The target was a DUF177 domain-containing protein from Chloroflexota: MSKRHNPLRLNVGFIIHETLGYTRDFKFDFPHLELSSDLPVKDFKGTAKFSRTQRCILIEAKLSGTLPSECVRCLDPILNTTTSNFTELYAFDQHTETELELRVPEDGYIDLSPIVREYLVLDTPTNPLCNPKCAGLCPLCGINLNKKQCDCKPDDFDPRLAKLKDLLDKDE

The starting binder was: QSIKKRLERRLKRFRILLRYLIKKLKSVMKRKFFRKGVKMKKIKRIIKKIIAIEAEMIRAEKKLKKLQ

The two are predicted to dock like this:
């Protein structure tokens, strides 16, 4: 059985009972981290500050991680280091509807994994490049032009004409 | 062939992410405790990502058509 723990599930319920303005800092330094989906993150680092406000625990986080991606032009696998800063609120007053707001669970543990995943996804580039001058893929045959050349021509090409040409070359 | 399959997987991942982001956008718009400035910043962040994904899906679809 896996001994996998959720290192982003934090015991913070005691903050509800602290004075207004109380803060608690959490520091993260994990060489490897699997977020709440199957998203592997390398060198996950950063801080999260939890503050007691009137009706909520305020979370201010500055995080970084290295995520797998692929080059938008040649599709080769690459790694991207992404930094994400965010603010979130977890309500604890009795009148807050759970559907509209994030709430502090009754057991006092806040799992940051889904929120961290969300912000890392938002801040990761959608169109990363392996190289600023990546040549990409041949639009006809699909080979990686950074590694190989092909004989494909951009000229008008009709495969019915190629068939006819083959017949003419075979001759009589 | 392998490239065609990789492009198809990329499009599938983008469709899933796009649905998630649209649902998240609607959820953020309904939240009451977010201050207006924080709320608008998050909304803009999500919209910017949606637009970027749609642009990359169009590019990937064009590449896929050319490989057929």
């Amino acid at each position: 059985m896996s001994k996998r723990h959720n290192p982003l599930r934090l015991n913070v319920g005691f903050i509800i009972h602290e004075t207004l303005g109380y803060t608690r800092d959490f520091k993260f330094d994990f060489p490897h981290l699997e977020l709440s989906s199957d998203l592997p993150v390398k060198d996950f680092k950063g801080t999260a500050k939890f503050s007691r406000t009137q009706r909520c625990i305020l979370i201010e986080a500055k995080l970084s991680g290295t995520l797998p991606s692929e080059c938008v032009r040649c599709l080769d696998p690459i790694l991207n280091t992404t930094t994400s800063n965010f603010t979130e609120l977890y309500a604890f007053d009795q009148h807050t509807e759970t559907e509209l707001e994030l709430r502090v669970p009754e057991d006092g543990y806040i799992d940051l994994s889904p929120i961290v995943r969300e912000y890392l996804v938002l801040d990761t580039p959608t169109n990363p490049l392996c190289n600023p001058k990546c040549a990409g893929l041949c639009p006809l045959c699909g080979i990686n032009l950074n590694k190989k050349q092909c004989d494909c021509k951009p000229d008008d090409f009709d495969p019915r004409l190629a068939k006819l040409k083959d017949l003419l070359d075979k001759d009589e | 062939q392998s490239i065609k399959k990789r492009l198809e997987r990329r499009l599938k991942r983008f469709r899933i992410l796009l649905r998630y982001l649209i649902k998240k956008l609607k959820s953020v718009m309904k939240r009451k405790f977010f201050r207006k400035g924080v709320k608008m910043k998050k909304i803009k962040r999500i919209i910017k990502k949606i637009i970027a994904i749609e642009a990359e899906m169009i590019r990937a679809e064009k590449k896929l058509k050319k490989l057929q």

The binder's two helices and connecting loop lay across an extended site. The loop met target L89, L100 and E101. The middle of the helices faced target residues E118 to N127, where acidic side chains flank Y119, V121 and L122. The far end reached target E70, V72 and L75. All structures and binding outcomes here were computed, not measured. Each candidate carried replacements in the best design so far and was compared with it.

## F33E and R45L

According to the prediction, the F33E and R45L candidate bound far worse than the starting design. Binder F33 had rested against target R55, C56, A91, T96 and E101, while R45 formed a salt bridge with target D123. No reliable pose emerged. Placing an acid beside E101 and removing the salt bridge were both plausible costs, but could not be separated.

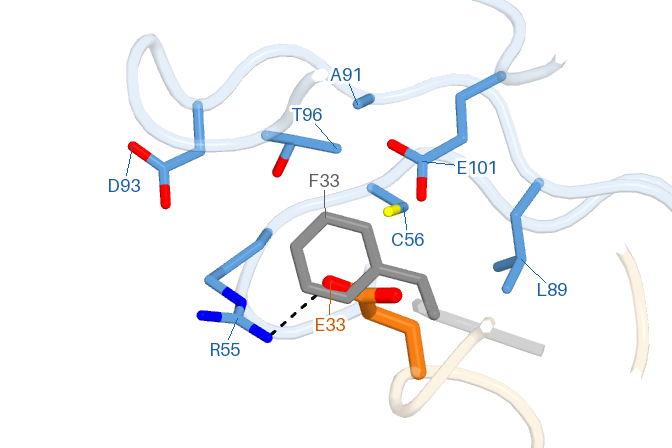
F33E near target R55, C56, A91 and E101, with the old side chain gray, the new one orange and target residues blue. The close-ups each come from a single predicted structure, whose polar contacts are dashed; the text counts only contacts that most of the models share.

## K42L and E56F

With K42L and E56F, modelled binding dropped steeply, and the binder's placement became uncertain. K42 had paired with target E88 and E118 and hydrogen-bonded to Y119; binder E56 had lain against target T126 and N127. Both replacements put hydrophobic groups among polar partners, so either could have been responsible.

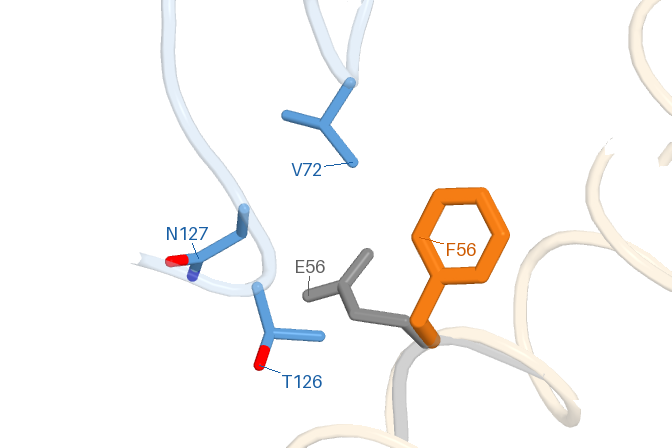
E56F, overlaid on the earlier pose, near target V72, T126 and N127.

## R45N

The R45N candidate's engagement with the target was predicted to fade sharply, leaving no dependable pose. Arginine had hydrogen-bonded to the backbone of target N85, leaned on Y119 and paired with D123. Asparagine is polar but short and neutral, which suggested that this position needed reach, positive charge or both.

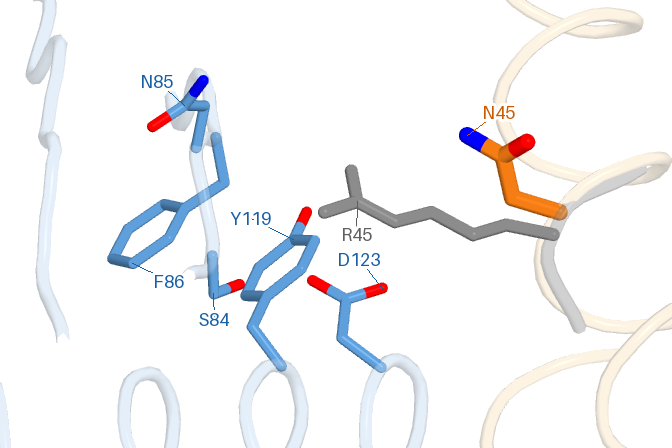
R45N, overlaid on the earlier pose, near target N85, Y119 and D123.

## K30A

The K30A candidate was predicted to bind about as well as the starting design and was not kept. Lysine had packed against target L100, which alanine only grazed, and binder Y20 gained a hydrogen bond to target E118. The lysine contact was apparently dispensable.

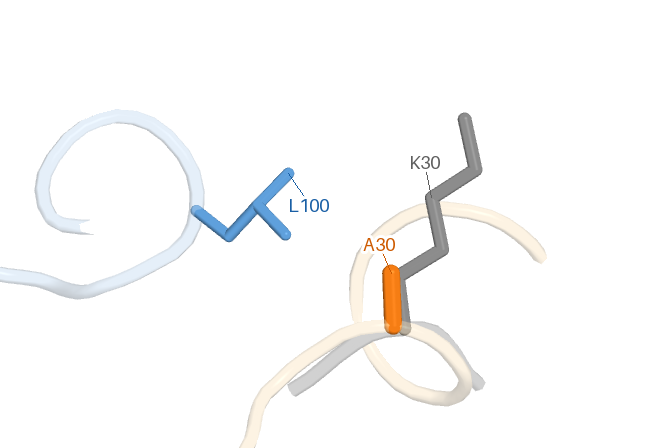
K30A beside target L100.

## K42V and R45I

K42V and R45I together sent computed binding far down. The original side chains had supplied salt bridges to target E88, E118 and D123, which neither branched hydrocarbon can form. No trustworthy pose remained, consistent with this acidic patch favoring positive partners, though each replacement's share was unknown.

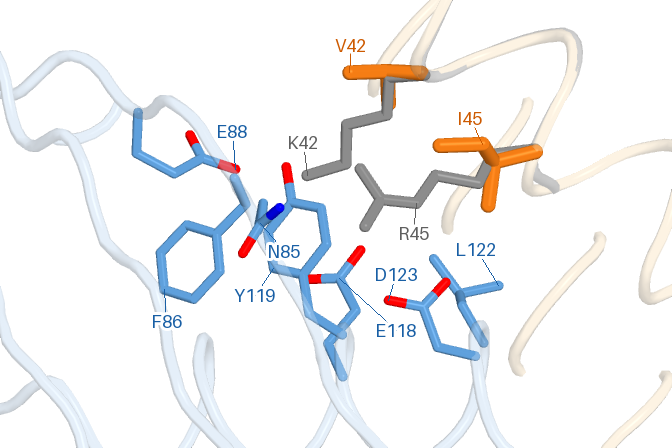
R45I and K42V, overlaid on the earlier pose, near target E88, E118, Y119 and D123.

## K42V and L67W

With K42V and L67W, predicted engagement weakened greatly and no clear pose was found. Binder L67 had only brushed target P139 and L140, whereas K42 had held two salt bridges. Their loss seemed the likelier cause, but the bulky tryptophan could not be ruled out.

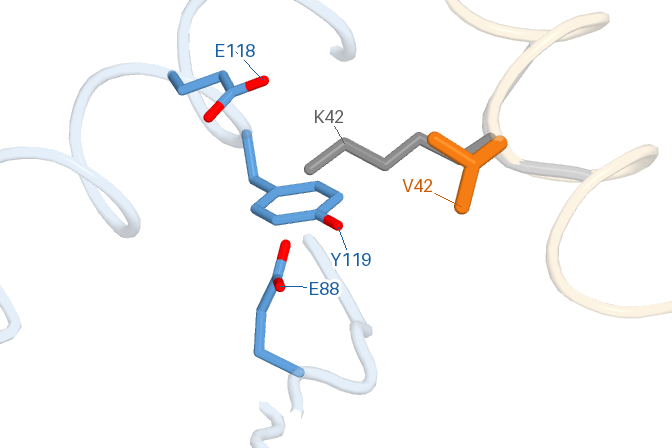
K42V, overlaid on the earlier pose, near target E88, E118 and Y119.

## E56A

According to the prediction, the E56A candidate bound worse than the starting design. Alanine scarcely reached target T126 and N127, where glutamate had packed, and binder K63 lost its hydrogen bond to the target V72 backbone. New bonds from binder R10 to target C71 and from binder R59 to target N127 apparently did not compensate.

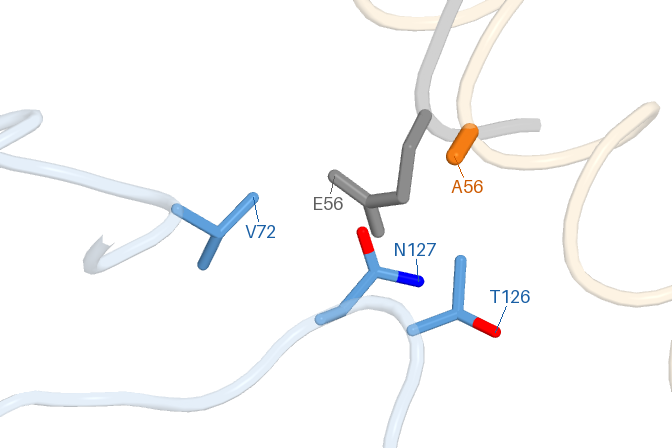
E56A near target V72, T126 and N127.

## E56L and L67V

Modelled binding fell a long way with E56L and L67V. Leucine at 56 kept contact with target T126 but not N127, and valine at 67 had no lasting partner. Despite some new packing elsewhere, binder F14 and L17 lost contact with target T126 and V121, and K49 lost its hydrogen bond to T126. The pair seemed to unsettle the central interface.

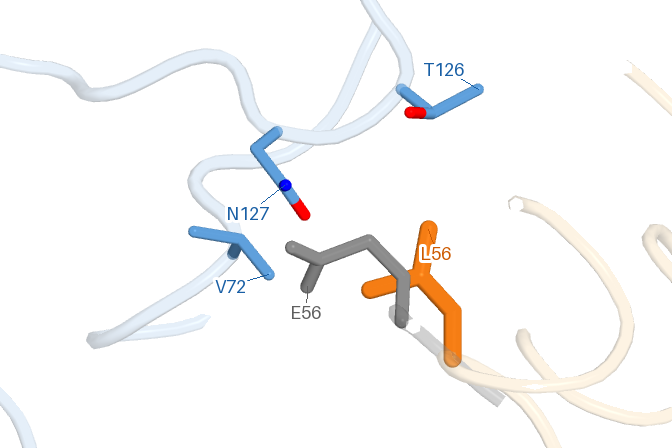
E56L near target V72, T126 and N127.

## E56R and K63D

The E56R and K63D candidate's engagement was expected to be far weaker, and its pose was unresolved. Both charges were reversed. Aspartate could not donate the hydrogen bond that K63 had made to the target V72 backbone, and arginine may have fitted poorly against T126 and N127. Neither effect was isolated.

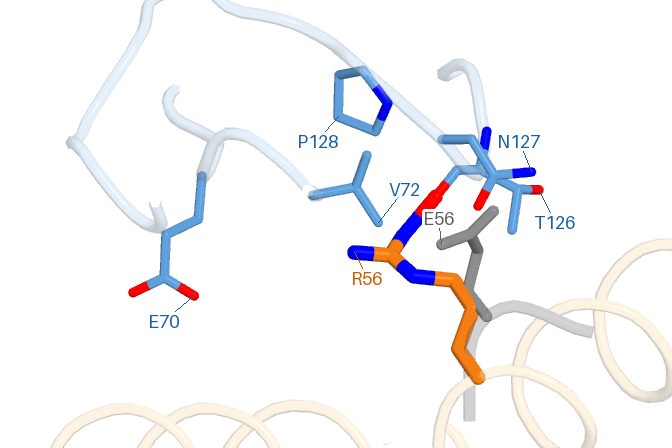
E56R near target E70, V72, T126 and N127.

## K49F

The K49F candidate was predicted to bind far worse than the starting design, with no convincing pose. Lysine had laid its hydrocarbon stem on target L122 and hydrogen-bonded to T126 and the backbones of V121 and T124. Phenylalanine offers packing but no donor, so the loss of those bonds was a likely explanation.

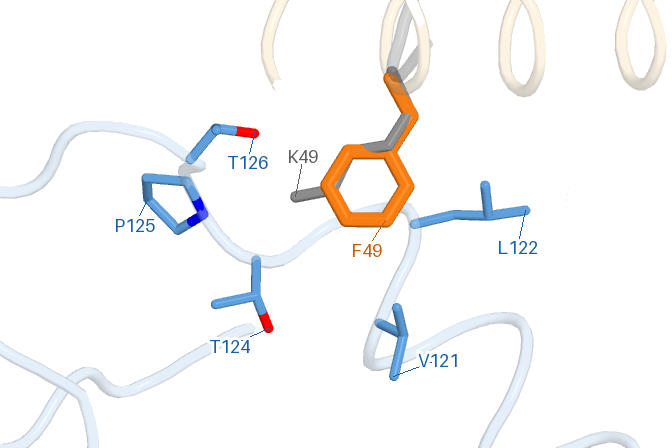
K49F, overlaid on the earlier pose, near target V121, L122, T124 and T126.

## K32H

K32H lowered binding in the model. Lysine had packed on target L100 while its backbone bonded to E101; histidine kept only a glancing contact with L100. Binder R31 also lost its bond to the target L89 backbone, and F33 left target R55 and C56, although F34 picked up C56. The shorter, stiffer side chain probably changed how the whole loop sat.

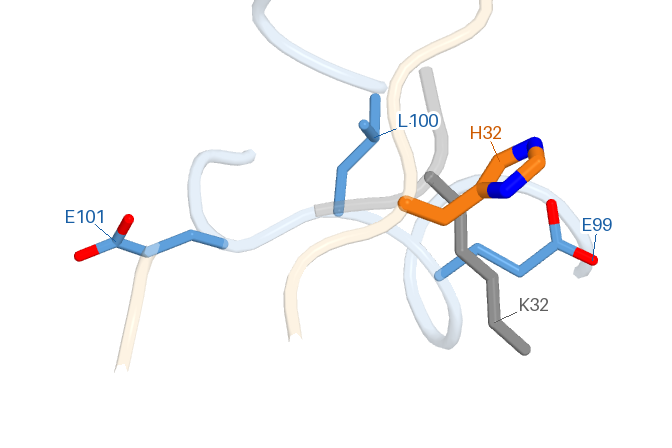
K32H near target E99, L100 and E101.

## E56Y

Predicted engagement faded markedly with E56Y. Despite its size, tyrosine hardly met target T126 and N127. Binder K63 lost its bond to target V72 and L7 came away from target L75, while Y20 gained a bond to target E118. With both smaller and larger residues faring worse, glutamate's combination of length and polarity seemed to suit this spot.

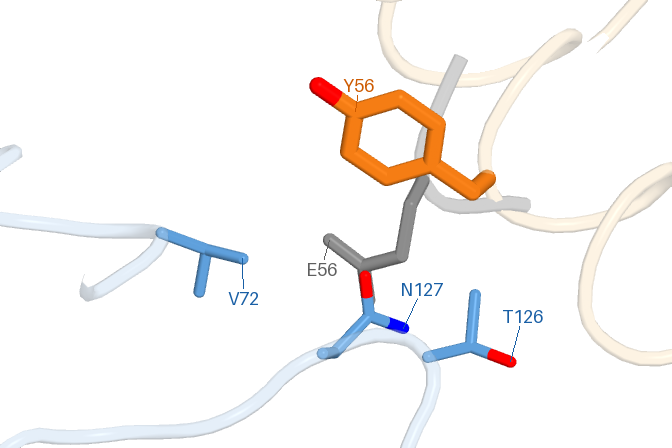
E56Y near target V72, T126 and N127.

## F14N and R45H

According to the prediction, the F14N and R45H candidate bound far worse than the starting design, and it could not be placed reliably. Asparagine removed the ring that had covered target T126. Histidine, short and mostly neutral, was unlikely to reproduce arginine's salt bridge to target D123. Since replacing R45 alone had already been costly, little could be concluded about F14.

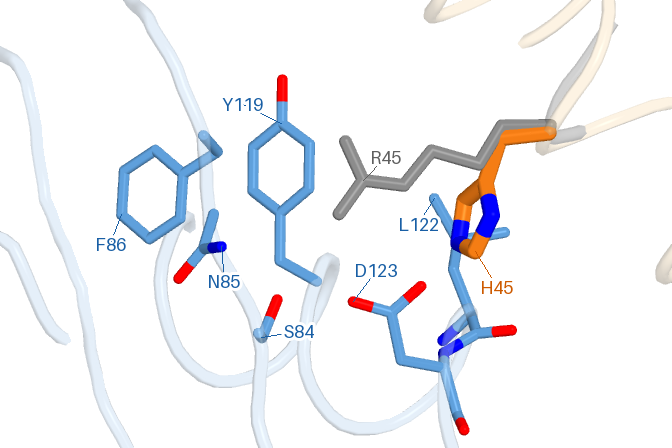
R45H, overlaid on the earlier pose, near target N85, Y119 and D123.

## L21Y

With L21Y, computed binding declined. Tyrosine packed on target L122, which leucine had only skimmed, but binder L17 lost target V121 and F33 lost its backbone bond to target E101. The larger ring may have gained its own contact by displacing others.

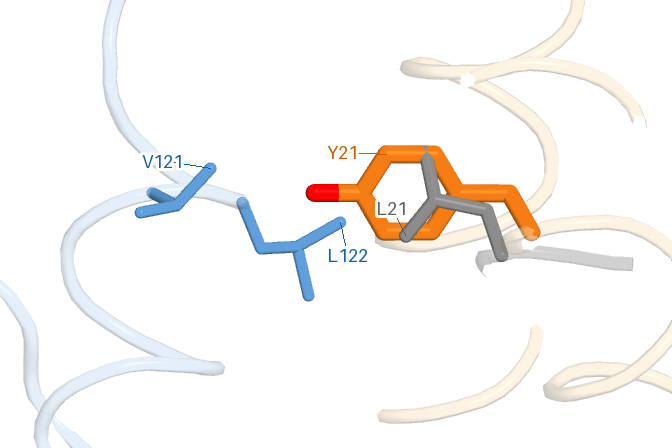
L21Y near target V121 and L122.

## F33I and K63R

F33I and K63R strengthened predicted engagement, and this candidate became the best design so far. Isoleucine gave up target R55, A91 and T96, kept C56 and E101, including the backbone bond, and added L89. Arginine, with more donors than lysine, bonded to the backbones of both target V72 and R73.

Elsewhere, binder Y20 bonded to target E118 and R45 packed on L122, while R31 left target L102. A snugger loop and the added backbone bond were both plausible benefits, but neither replacement was tried alone.

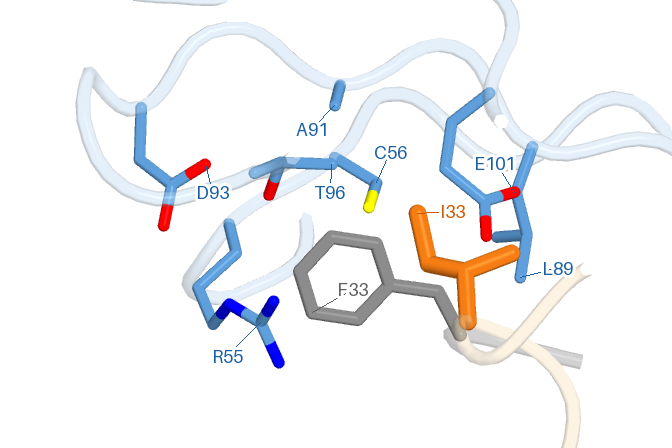
F33I near target C56, L89, A91 and E101.

## R45M

The R45M candidate was predicted to bind far worse than the best design so far. Methionine preserved packing on target Y119 and L122 but lost the hydrogen bonds to S84 and N85 and the salt bridge to D123. The pose shifted, and binder K42 traded the target T87 backbone for E118 and Y119. Together with R45N, this suggested that neither length nor polarity alone could replace arginine.

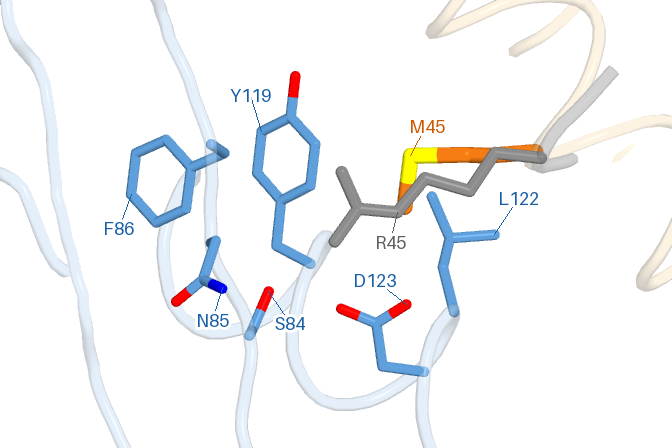
R45M near target S84, N85, Y119, L122 and D123.

## K24M

With K24M, modelled binding rose, and the replacement was carried forward alongside F33I and K63R. Lysine had formed a salt bridge with target E118; methionine instead packed against E118, Y119 and L122. Covering this partly hydrophobic surface was probably worth more than the charge pair. Contacts also rearranged along the first helix, where binder R10 gained a bond to target N127 and Y20 lost its bond to E118.

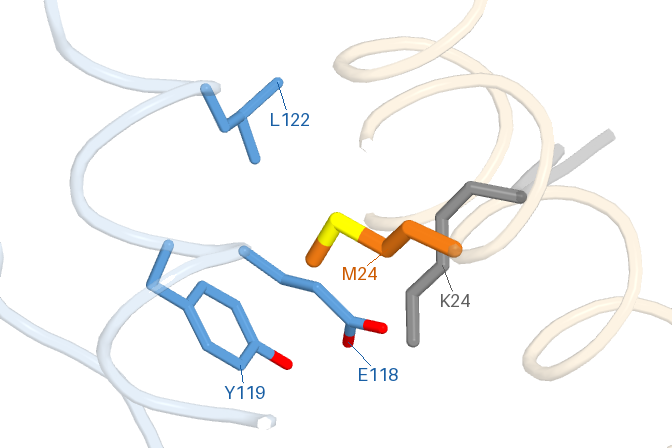
K24M near target E118, Y119 and L122.

## K4L

Predicted engagement held about steady with K4L, which was not kept. Neither lysine nor leucine made a lasting contact with the target, so the extra hydrophobic surface apparently had nothing to cover.

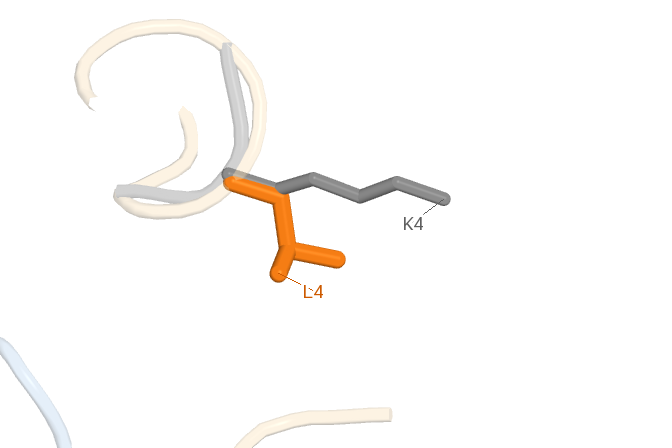
K4L, with no target residue close enough to be drawn.

## The resulting design

The best design overall carried K24M, F33I and K63R. It had a confidently modelled interface and was predicted to bind far better than the start.

Its sequence was: QSIKKRLERRLKRFRILLRYLIKMLKSVMKRKIFRKGVKMKKIKRIIKKIIAIEAEMIRAEKRLKKLQ

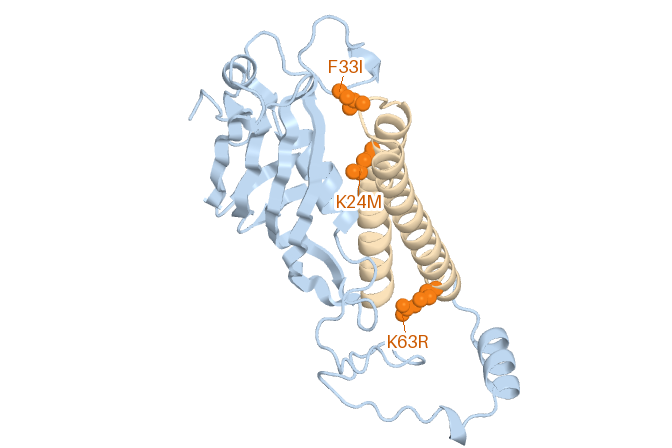
The final complex, with the target pale blue, the binder pale orange and the side chains that differ from the start as orange spheres.

The predictions favored long, positive side chains on the binder's second helix: R45 for target D123, and K49 for the T124 backbone and T126. K42 also looked worth preserving, although it was never replaced alone. Glutamate was preferred at binder position 56, against target N127. On the first helix, methionine at 24 suited target Y119 and L122, beside the packing of binder L17 and L21. Binder I3 and L7 covered target L137 and L75, while R10 and R13 paired with target E70, though none of these was varied.

In the loop, the predictions favored keeping K32 against target L100. Isoleucine at 33 and arginine at 63 were supported as a pair, while positions 4 and 30 each tolerated the replacement tried. They argued against removing the charged donors at 45 and 49, shrinking position 56, or putting tyrosine at 21 or 56. Added hydrophobic surface was favored where a flexible side chain could cover the Y119 and L122 patch while leaving the neighboring polar anchors in place.